Biochemist: The target is a DMP19 family protein from Massilia, possibly a single domain of it: MEPGARGFMDECYEALEQAGQCIDRIAEPCRSALIVRGAMAIFHNGGCQYFFEGDFPDKPDYAMIVEAFRRVGLTGIADDLAGLVALFPFEAPHLHVEKRMALLDDPSPDFDTARARLDDRVFAIDCDQVDQVLDEYILRTRVR

The starting binder is a nanobody, numbered sequentially rather than by an antibody scheme: EVQLVESGGGLVQAGGSLRLSCVASGIKLLYGPVAWYRQPPGNERDWVATIIWSIPKYADSVKGRFTVSRDNAKNTLYLQMNSLEPEDTATYYCWDEDNKIWGQGTLVTVSS

The predicted pose of the binder on its target:
Amino acid sequence: MEPGARGFMDECYEALEQAGQCIDRIAEPCRSALIVRGAMAIFHNGGCQYFFEGDFPDKPDYAMIVEAFRRVGLTGIADDLAGLVALFPFEAPHLHVEKRMALLDDPSPDFDTARARLDDRVFAIDCDQVDQVLDEYILRTRVR
Amino acid sequence: EVQLVESGGGLVQAGGSLRLSCVASGIKLLYGPVAWYRQPPGNERDWVATIIWSIPKYADSVKGRFTVSRDNAKNTLYLQMNSLEPEDTATYYCWDEDNKIWGQGTLVTVSS
Repeated sequence: MEPGARGFMDECYEALEQAGQCIDRIAEPCRSALIVRGAMAIFHNGGCQYFFEGDFPDKPDYAMIVEAFRRVGLTGIADDLAGLVALFPFEAPHLHVEKRMALLDDPSPDFDTARARLDDRVFAIDCDQVDQVLDEYILRTRVR
Repeated sequence: EVQLVESGGGLVQAGGSLRLSCVASGIKLLYGPVAWYRQPPGNERDWVATIIWSIPKYADSVKGRFTVSRDNAKNTLYLQMNSLEPEDTATYYCWDEDNKIWGQGTLVTVSS
């Protein structure tokens, strides 16, 4: 395993394991890096459909995920995700997978447009570019 | 040495069950994307299931019958296969997306 930013992410994964998978217990830069890497892996493997089909570990409010994207500098994705989440017509969408799935099966035109926009943006950035963004975030944030 | 080693394949009758394991060495299977693929005889390798963190995703042909899971403490990916059909006959491979590593495969044969 080469040292560098990949090594820093490995440290973040180990910290999550030691925290019993409770991401709220993880300090920055690891918290946002873990959230963004996990979310982008999901987006790249199945788009918004896959992202909303499952529950993120510990079912964080989507605002927490949006903020993680903002912290690492992926503000376009953060804004698109926030806008899309605001279109769920029920409270606490992160807690109600059945309601999310019902909407995904019969979306409003606004939701469909916002979903396509977010999908386009996430597929415009590949996993190497995500790793580079996270490398820069980790390095600039670890300084104490 | 980095490698993925599958096991658990064999001959089973239709309607039966098998559990495949994929043990990693030289790397840790933590929370990144890991997947099962299968290659039927004479055909291309087809996606079966992926798990990212604890969130699984399945091909339509196996949904409801197969379950993917991961045990980070044992550094192992699993595929529980129930209600097997002859069309499930294939060599099954695990794939670690972050390290771009394939396993060597384990053969599953489902007889009528």

Where does it sit?

Structural biologist: On a mostly helical site. The target offers Tyr13 among charged residues, a nonpolar patch at Gly38, Ala41 and Ile42, and Tyr50 near a loop bearing Phe56. All structures and binding outcomes here are computed, not measured.

Biochemist: Call the best design so far the reference. The first trial changes the binder's leucine 30 to isoleucine and tyrosine 31 to serine in CDR1, and isoleucine 52 to methionine in CDR2. Leu30 and Tyr31 rest on target Tyr13, and Ile52 on Ala41, Ile42, Asn45 and Tyr50. Tell me plainly whether this helps or harms binding.

Structural biologist: Harms, greatly, in the prediction. The binder shifts: Met52 lies on target Tyr13 and Arg37, Ile30 only grazes Tyr13, and Ser31 hydrogen-bonds to Glu17 and Gln21. Leaving the nonpolar patch may be costly, though the changes cannot be separated.

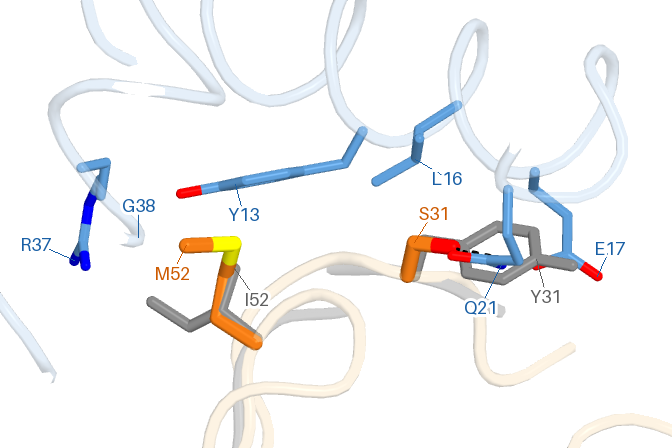
Tyrosine 31 to serine and isoleucine 52 to methionine near target Tyr13 and Arg37, with the old binder overlaid on the new pose (old side chains gray, new orange, target blue). The close-ups each come from a single predicted structure, whose polar contacts are dashed; the text goes by what most predictions agree on, which may be fewer bonds.

Biochemist: From the start again: leucine 30 to alanine, isoleucine 52 to valine and lysine 57 to glycine. Lys57, in CDR2, leans on target Tyr50. Does this variant bind more tightly than the reference?

Structural biologist: Yes, more tightly, as modelled, and it becomes the reference. Val52 fits against target Gly38 and Ile42, and Gly57 makes a backbone hydrogen bond with Tyr50. Ala30 hardly reaches target Tyr13. Smaller side chains may let CDR2 settle closer.

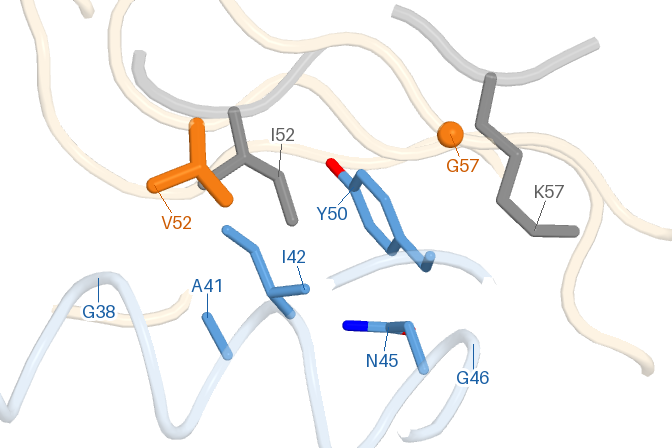
Isoleucine 52 to valine and lysine 57 to glycine, with target Gly38, Ile42 and Tyr50.

Biochemist: Add isoleucine 51 to tyrosine and tryptophan 53 to leucine in CDR2, and aspartate 98 to leucine in CDR3. Ile51 brushes target Tyr50, Trp53 covers Ile23, Leu34, Phe56 and Pro57, and Asp98 bonds to Tyr13 and Arg37. Does this disrupt association?

Structural biologist: No, predicted association is promoted, making this the reference. Leu98 lies against target Arg6, Met9 and Tyr13, and Leu53 against Gly38 and Phe56, while Tyr51 stays peripheral. Binder Tyr31 now meets target Asp10 and Glu14. Burying nonpolar surface plausibly outweighs losing Asp98's salt bridge.

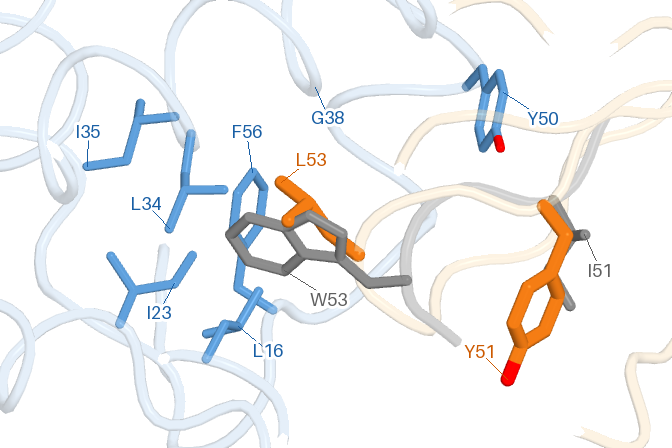
Tryptophan 53 to leucine and isoleucine 51 to tyrosine, with target Gly38, Tyr50 and Phe56.

Biochemist: Three of those binder residues now change: tyrosine 31 to histidine, tyrosine 51 to phenylalanine and leucine 98 to valine. Tyr31 and Leu98 both contact target Tyr13. Afterwards, how well does it bind?

Structural biologist: About as well as before, by prediction, so the reference stays. His31 keeps tyrosine's packing and hydrogen-bonds to target Asp10, and binder Lys28 pairs with target Glu14. These gains may offset the shorter Val98, which makes little contact.

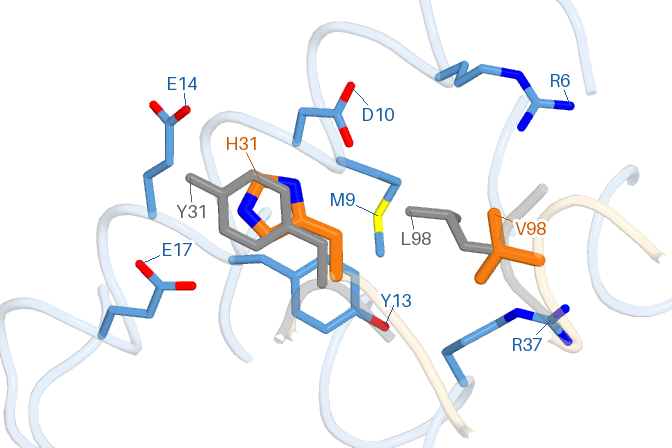
Tyrosine 31 to histidine and leucine 98 to valine, with target Arg6, Asp10 and Tyr13.

Biochemist: Take tyrosine 31 to serine, with threonine 50 to aspartate and proline 56 to glutamate in CDR2. Tyr31 covers target Tyr13, Thr50 hydrogen-bonds to Asn45 and Tyr50, and Pro56 skims Tyr50. Is this a poorer binder?

Structural biologist: Yes, it is predicted to be poorer. Asp50 still bonds to both target residues and Glu56 stays marginal, but Ser31 loses the ring's packing, and binder Ile55 loses its backbone bond to target Tyr50. Either loss could matter.

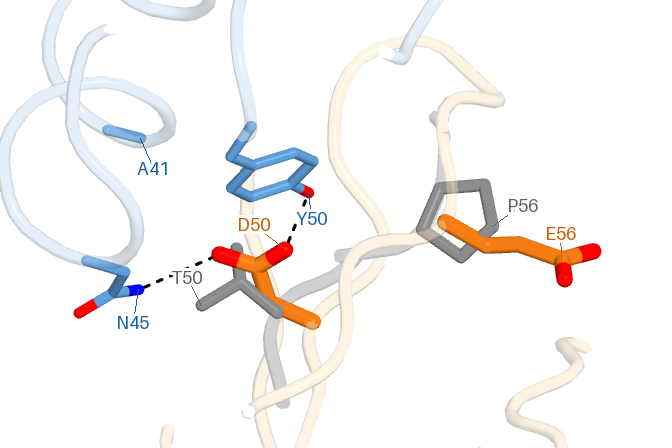
Threonine 50 to aspartate and proline 56 to glutamate, with target Asn45 and Tyr50.

Biochemist: Next, threonine 50 to leucine, isoleucine 55 to alanine and lysine 100 to tryptophan. Thr50 bonds to target Asn45, Ile55 spans Tyr50 and the loop from Gly54 to Phe56, and CDR3's Lys100 pairs with target Asp131. Does it bind less well?

Structural biologist: Yes, far less well, the prediction says. No reliable placement emerges, so the new contacts are unknown. Removing a hydroxyl, a bulky nonpolar group and a charge may weaken several anchors at once.

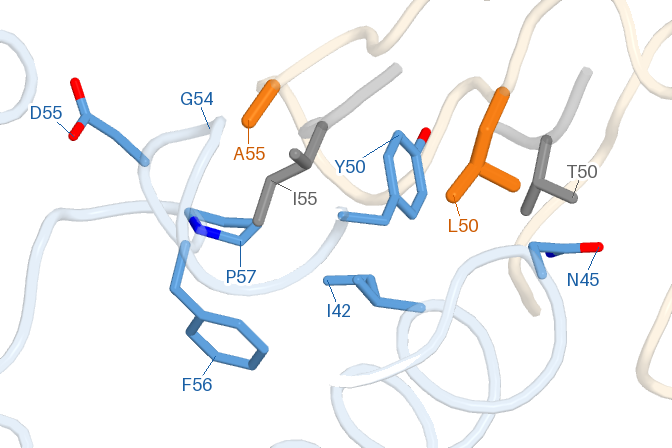
Isoleucine 55 to alanine and threonine 50 to leucine, with target Asn45, Tyr50 and Phe56.

Biochemist: Now valine 52 to isoleucine, leucine 98 to tyrosine and asparagine 99 to tryptophan. Val52 sits on target Gly38 and Ile42, Leu98 on Arg6, Met9 and Tyr13, and Asn99 just reaches Arg6. Plainly, does this help or harm?

Structural biologist: It harms predicted binding severely, and the binder's position is uncertain. Every replacement is larger, so crowding is a reasonable guess.

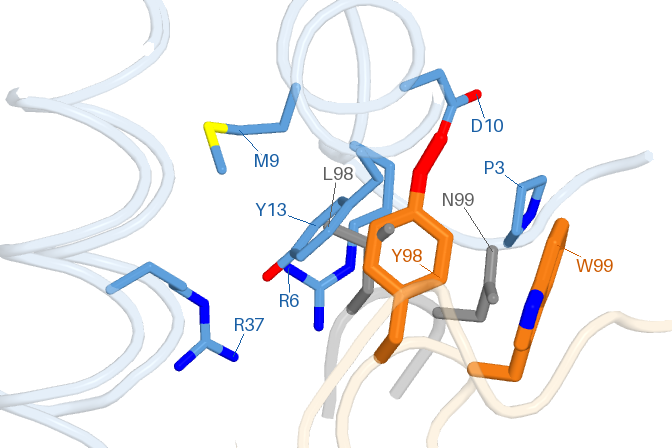
Leucine 98 to tyrosine and asparagine 99 to tryptophan, with target Arg6, Met9 and Tyr13.

Biochemist: What about tyrosine 31 to glutamate, tyrosine 51 to arginine and lysine 100 to arginine? Tyr31 contacts target Asp10, Tyr13 and Glu14, Tyr51 grazes Tyr50, and Lys100 bridges to Asp131. Does it bind more tightly?

Structural biologist: No, much less tightly, as computed, with no trustworthy arrangement to inspect. Glu31 might be repelled by the target's acidic helix.

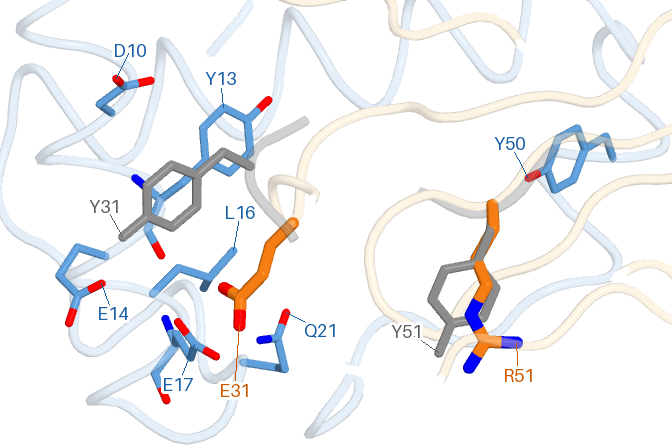
Tyrosine 31 to glutamate and tyrosine 51 to arginine, overlaid on the reference pose near target Asp10, Glu14 and Tyr50.

Biochemist: Then tyrosine 31 to phenylalanine, isoleucine 55 to asparagine and asparagine 99 to valine. Tyr31 lies on that helix, Ile55 on the target's loop, and Asn99 near target Arg6. Is association disrupted?

Structural biologist: Yes, predicted association is badly disrupted, and the contacts cannot be read confidently. Polar Asn55 may replace isoleucine's packing poorly, but the loss of Tyr31's hydroxyl could also contribute.

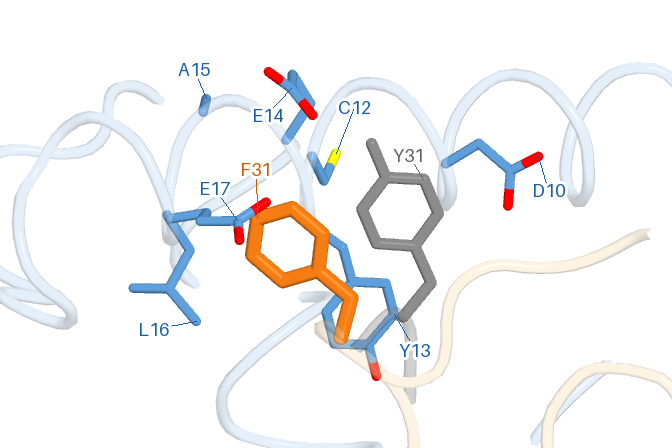
Tyrosine 31 to phenylalanine, overlaid on the reference pose near target Asp10, Tyr13 and Glu14.

Biochemist: Consider proline 33 to serine, tyrosine 51 to leucine and asparagine 99 to aspartate. CDR1's Pro33 presses on target Arg37 and Ala41; the others scarcely touch. How well does it bind afterwards?

Structural biologist: Probably far less well; the prediction finds no dependable binding position. Proline's rigid ring may both shape CDR1 and provide packing that serine cannot.

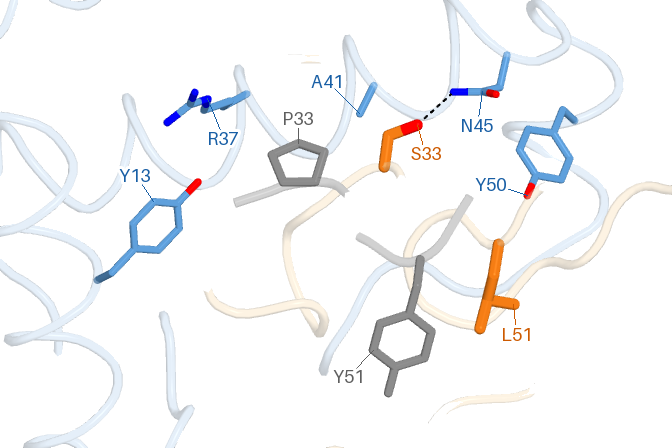
Proline 33 to serine and tyrosine 51 to leucine, with target Arg37, Ala41 and Tyr50.

Biochemist: And leucine 53 to phenylalanine, isoleucine 55 to proline and glutamate 97 to aspartate? Leu53 and Ile55 share target Phe56, and CDR3's Glu97 touches target Cys127. Is this a poorer binder?

Structural biologist: Yes, it is expected to be far poorer, and its placement is unresolved. Proline restricts the backbone and lacks an amide hydrogen, which could upset position 55's backbone bond to target Tyr50.

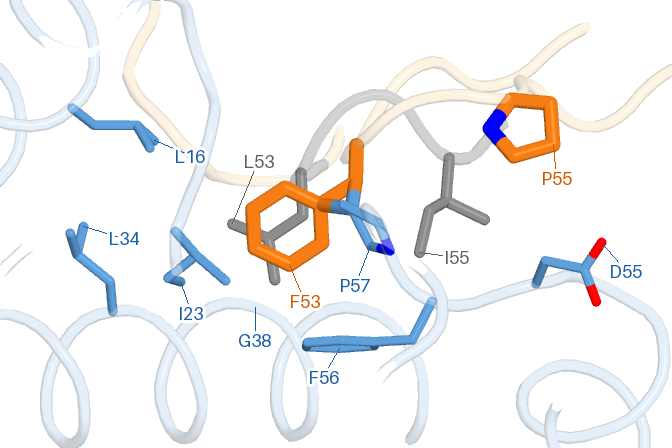
Leucine 53 to phenylalanine and isoleucine 55 to proline, with target Gly38, Asp55 and Phe56.

Biochemist: Now tyrosine 31 to arginine, leucine 53 to tryptophan and isoleucine 55 to histidine. Tyr31 faces the target's acidic helix, Leu53 its Gly38 and Phe56, and Ile55 its Tyr50 and loop. Does it bind less well?

Structural biologist: Yes, far less well, as modelled. Yet Arg31 forms salt bridges with target Asp10 and Glu17, Trp53 packs broadly, and His55 keeps the backbone bond. The cost may lie in the binder's framework, where Tyr37 loses target Asn45, and Trp47 loses Asn45 and Gly46.

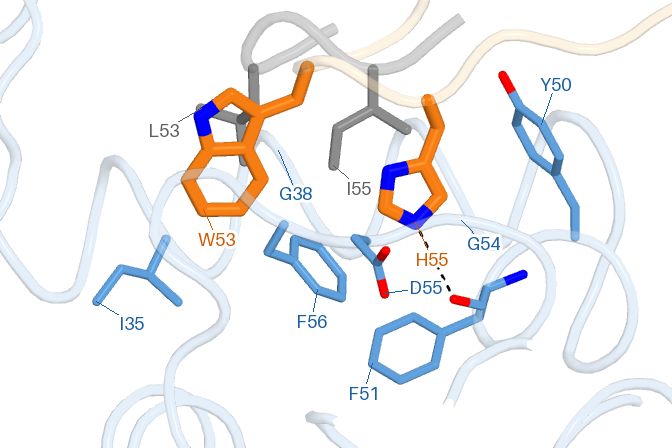
Isoleucine 55 to histidine and leucine 53 to tryptophan, with target Ile35, Tyr50 and Phe56.

Biochemist: Take tyrosine 31 to histidine, valine 52 to glycine and glycine 57 to alanine. Tyr31 rests on target Tyr13, Val52 on Gly38 and Ile42, and Gly57 bonds to Tyr50. Does that help or harm?

Structural biologist: Harms, by a large predicted margin. His31 hydrogen-bonds to target Asp10 and Glu14, but Gly52 and Ala57 hold no lasting contact. Histidine was tolerated in another combination, so suspicion falls on the CDR2 changes.

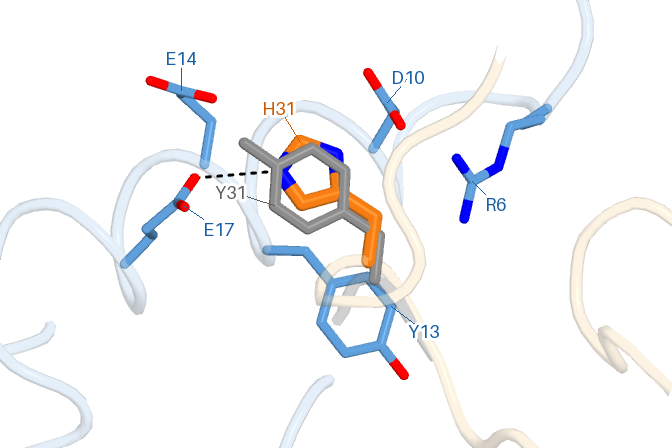
Tyrosine 31 to histidine, with target Asp10, Tyr13 and Glu14.

Biochemist: Next, tyrosine 31 to arginine, glycine 57 to serine and glutamate 97 to aspartate. The old residues touch target Tyr13, Tyr50 and Cys127, respectively. Does it bind more tightly?

Structural biologist: No, predicted binding is much weaker. Arg31 pairs with target Asp10, Glu14 and Glu17, Asp97 with Arg37, and Ser57 bonds to Asn45. Meanwhile binder Pro33, Tyr37 and Trp47 lose target Ala41, Asn45 and Gly46, respectively. Salt bridges apparently cannot replace that central fit.

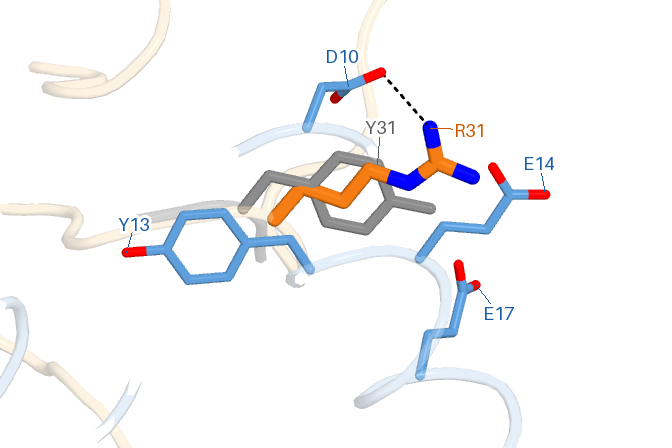
Tyrosine 31 to arginine, with target Asp10, Glu14 and Glu17.

Biochemist: What of proline 33 to arginine, tyrosine 51 to glycine and leucine 53 to isoleucine? Pro33 meets target Arg37 and Ala41, Tyr51 brushes Tyr50, and Leu53 meets Gly38 and Phe56. Does this disrupt association?

Structural biologist: Yes, strongly, in the prediction, with no clear docking arrangement. Arg33 might be repelled by target Arg37, and Gly51 might loosen CDR2.

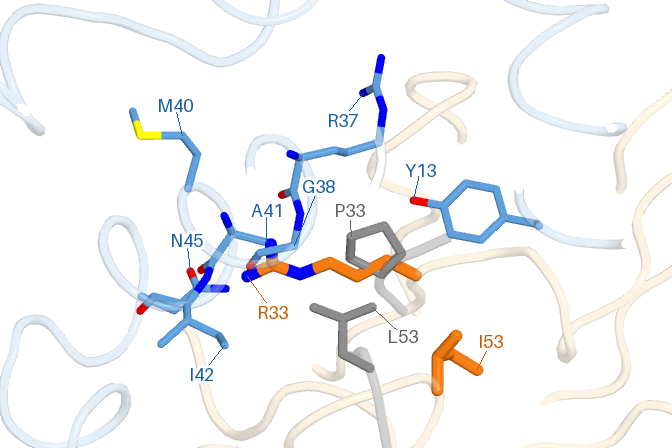
Leucine 53 to isoleucine and proline 33 to arginine, overlaid on the reference pose near target Arg37, Gly38 and Ala41.

Biochemist: Which design comes out best?

Structural biologist: The third trial's, predicted to bind far better than the start, with a confidently modelled interface. It carries Ala30, Tyr51, Val52, Leu53, Gly57 and Leu98: EVQLVESGGGLVQAGGSLRLSCVASGIKLAYGPVAWYRQPPGNERDWVATYVLSIPGYADSVKGRFTVSRDNAKNTLYLQMNSLEPEDTATYYCWDELNKIWGQGTLVTVSS

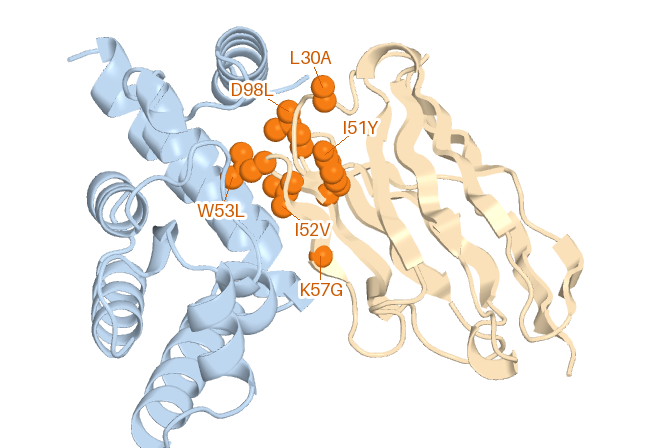
The final complex, target pale blue and binder pale orange, with side chains that differ from the start as orange spheres.

Biochemist: So what does this target want from a binder?

Structural biologist: The predictions favor a snug, largely nonpolar CDR2: Val52 and Leu53 over target Gly38, Ile55 along the target's loop, and Gly57 beside target Tyr50. Binder Thr50, Tyr37 and Trp47 hold target Asn45 through hydrogen bonds and packing. Around target Tyr13, they favor a polar ring at binder position 31 and leucine at 98. Binder Pro33 adds packing, while Lys63 and Lys100 pair with target Glu53 and Asp131.

They disfavor stripping the side chain at binder position 52, replacing Ile55 or Pro33, enlarging Gly57, adding bulky aromatics to CDR3, and gaining salt bridges at the expense of the central contacts. Every change comes with others, so each single preference remains an inference.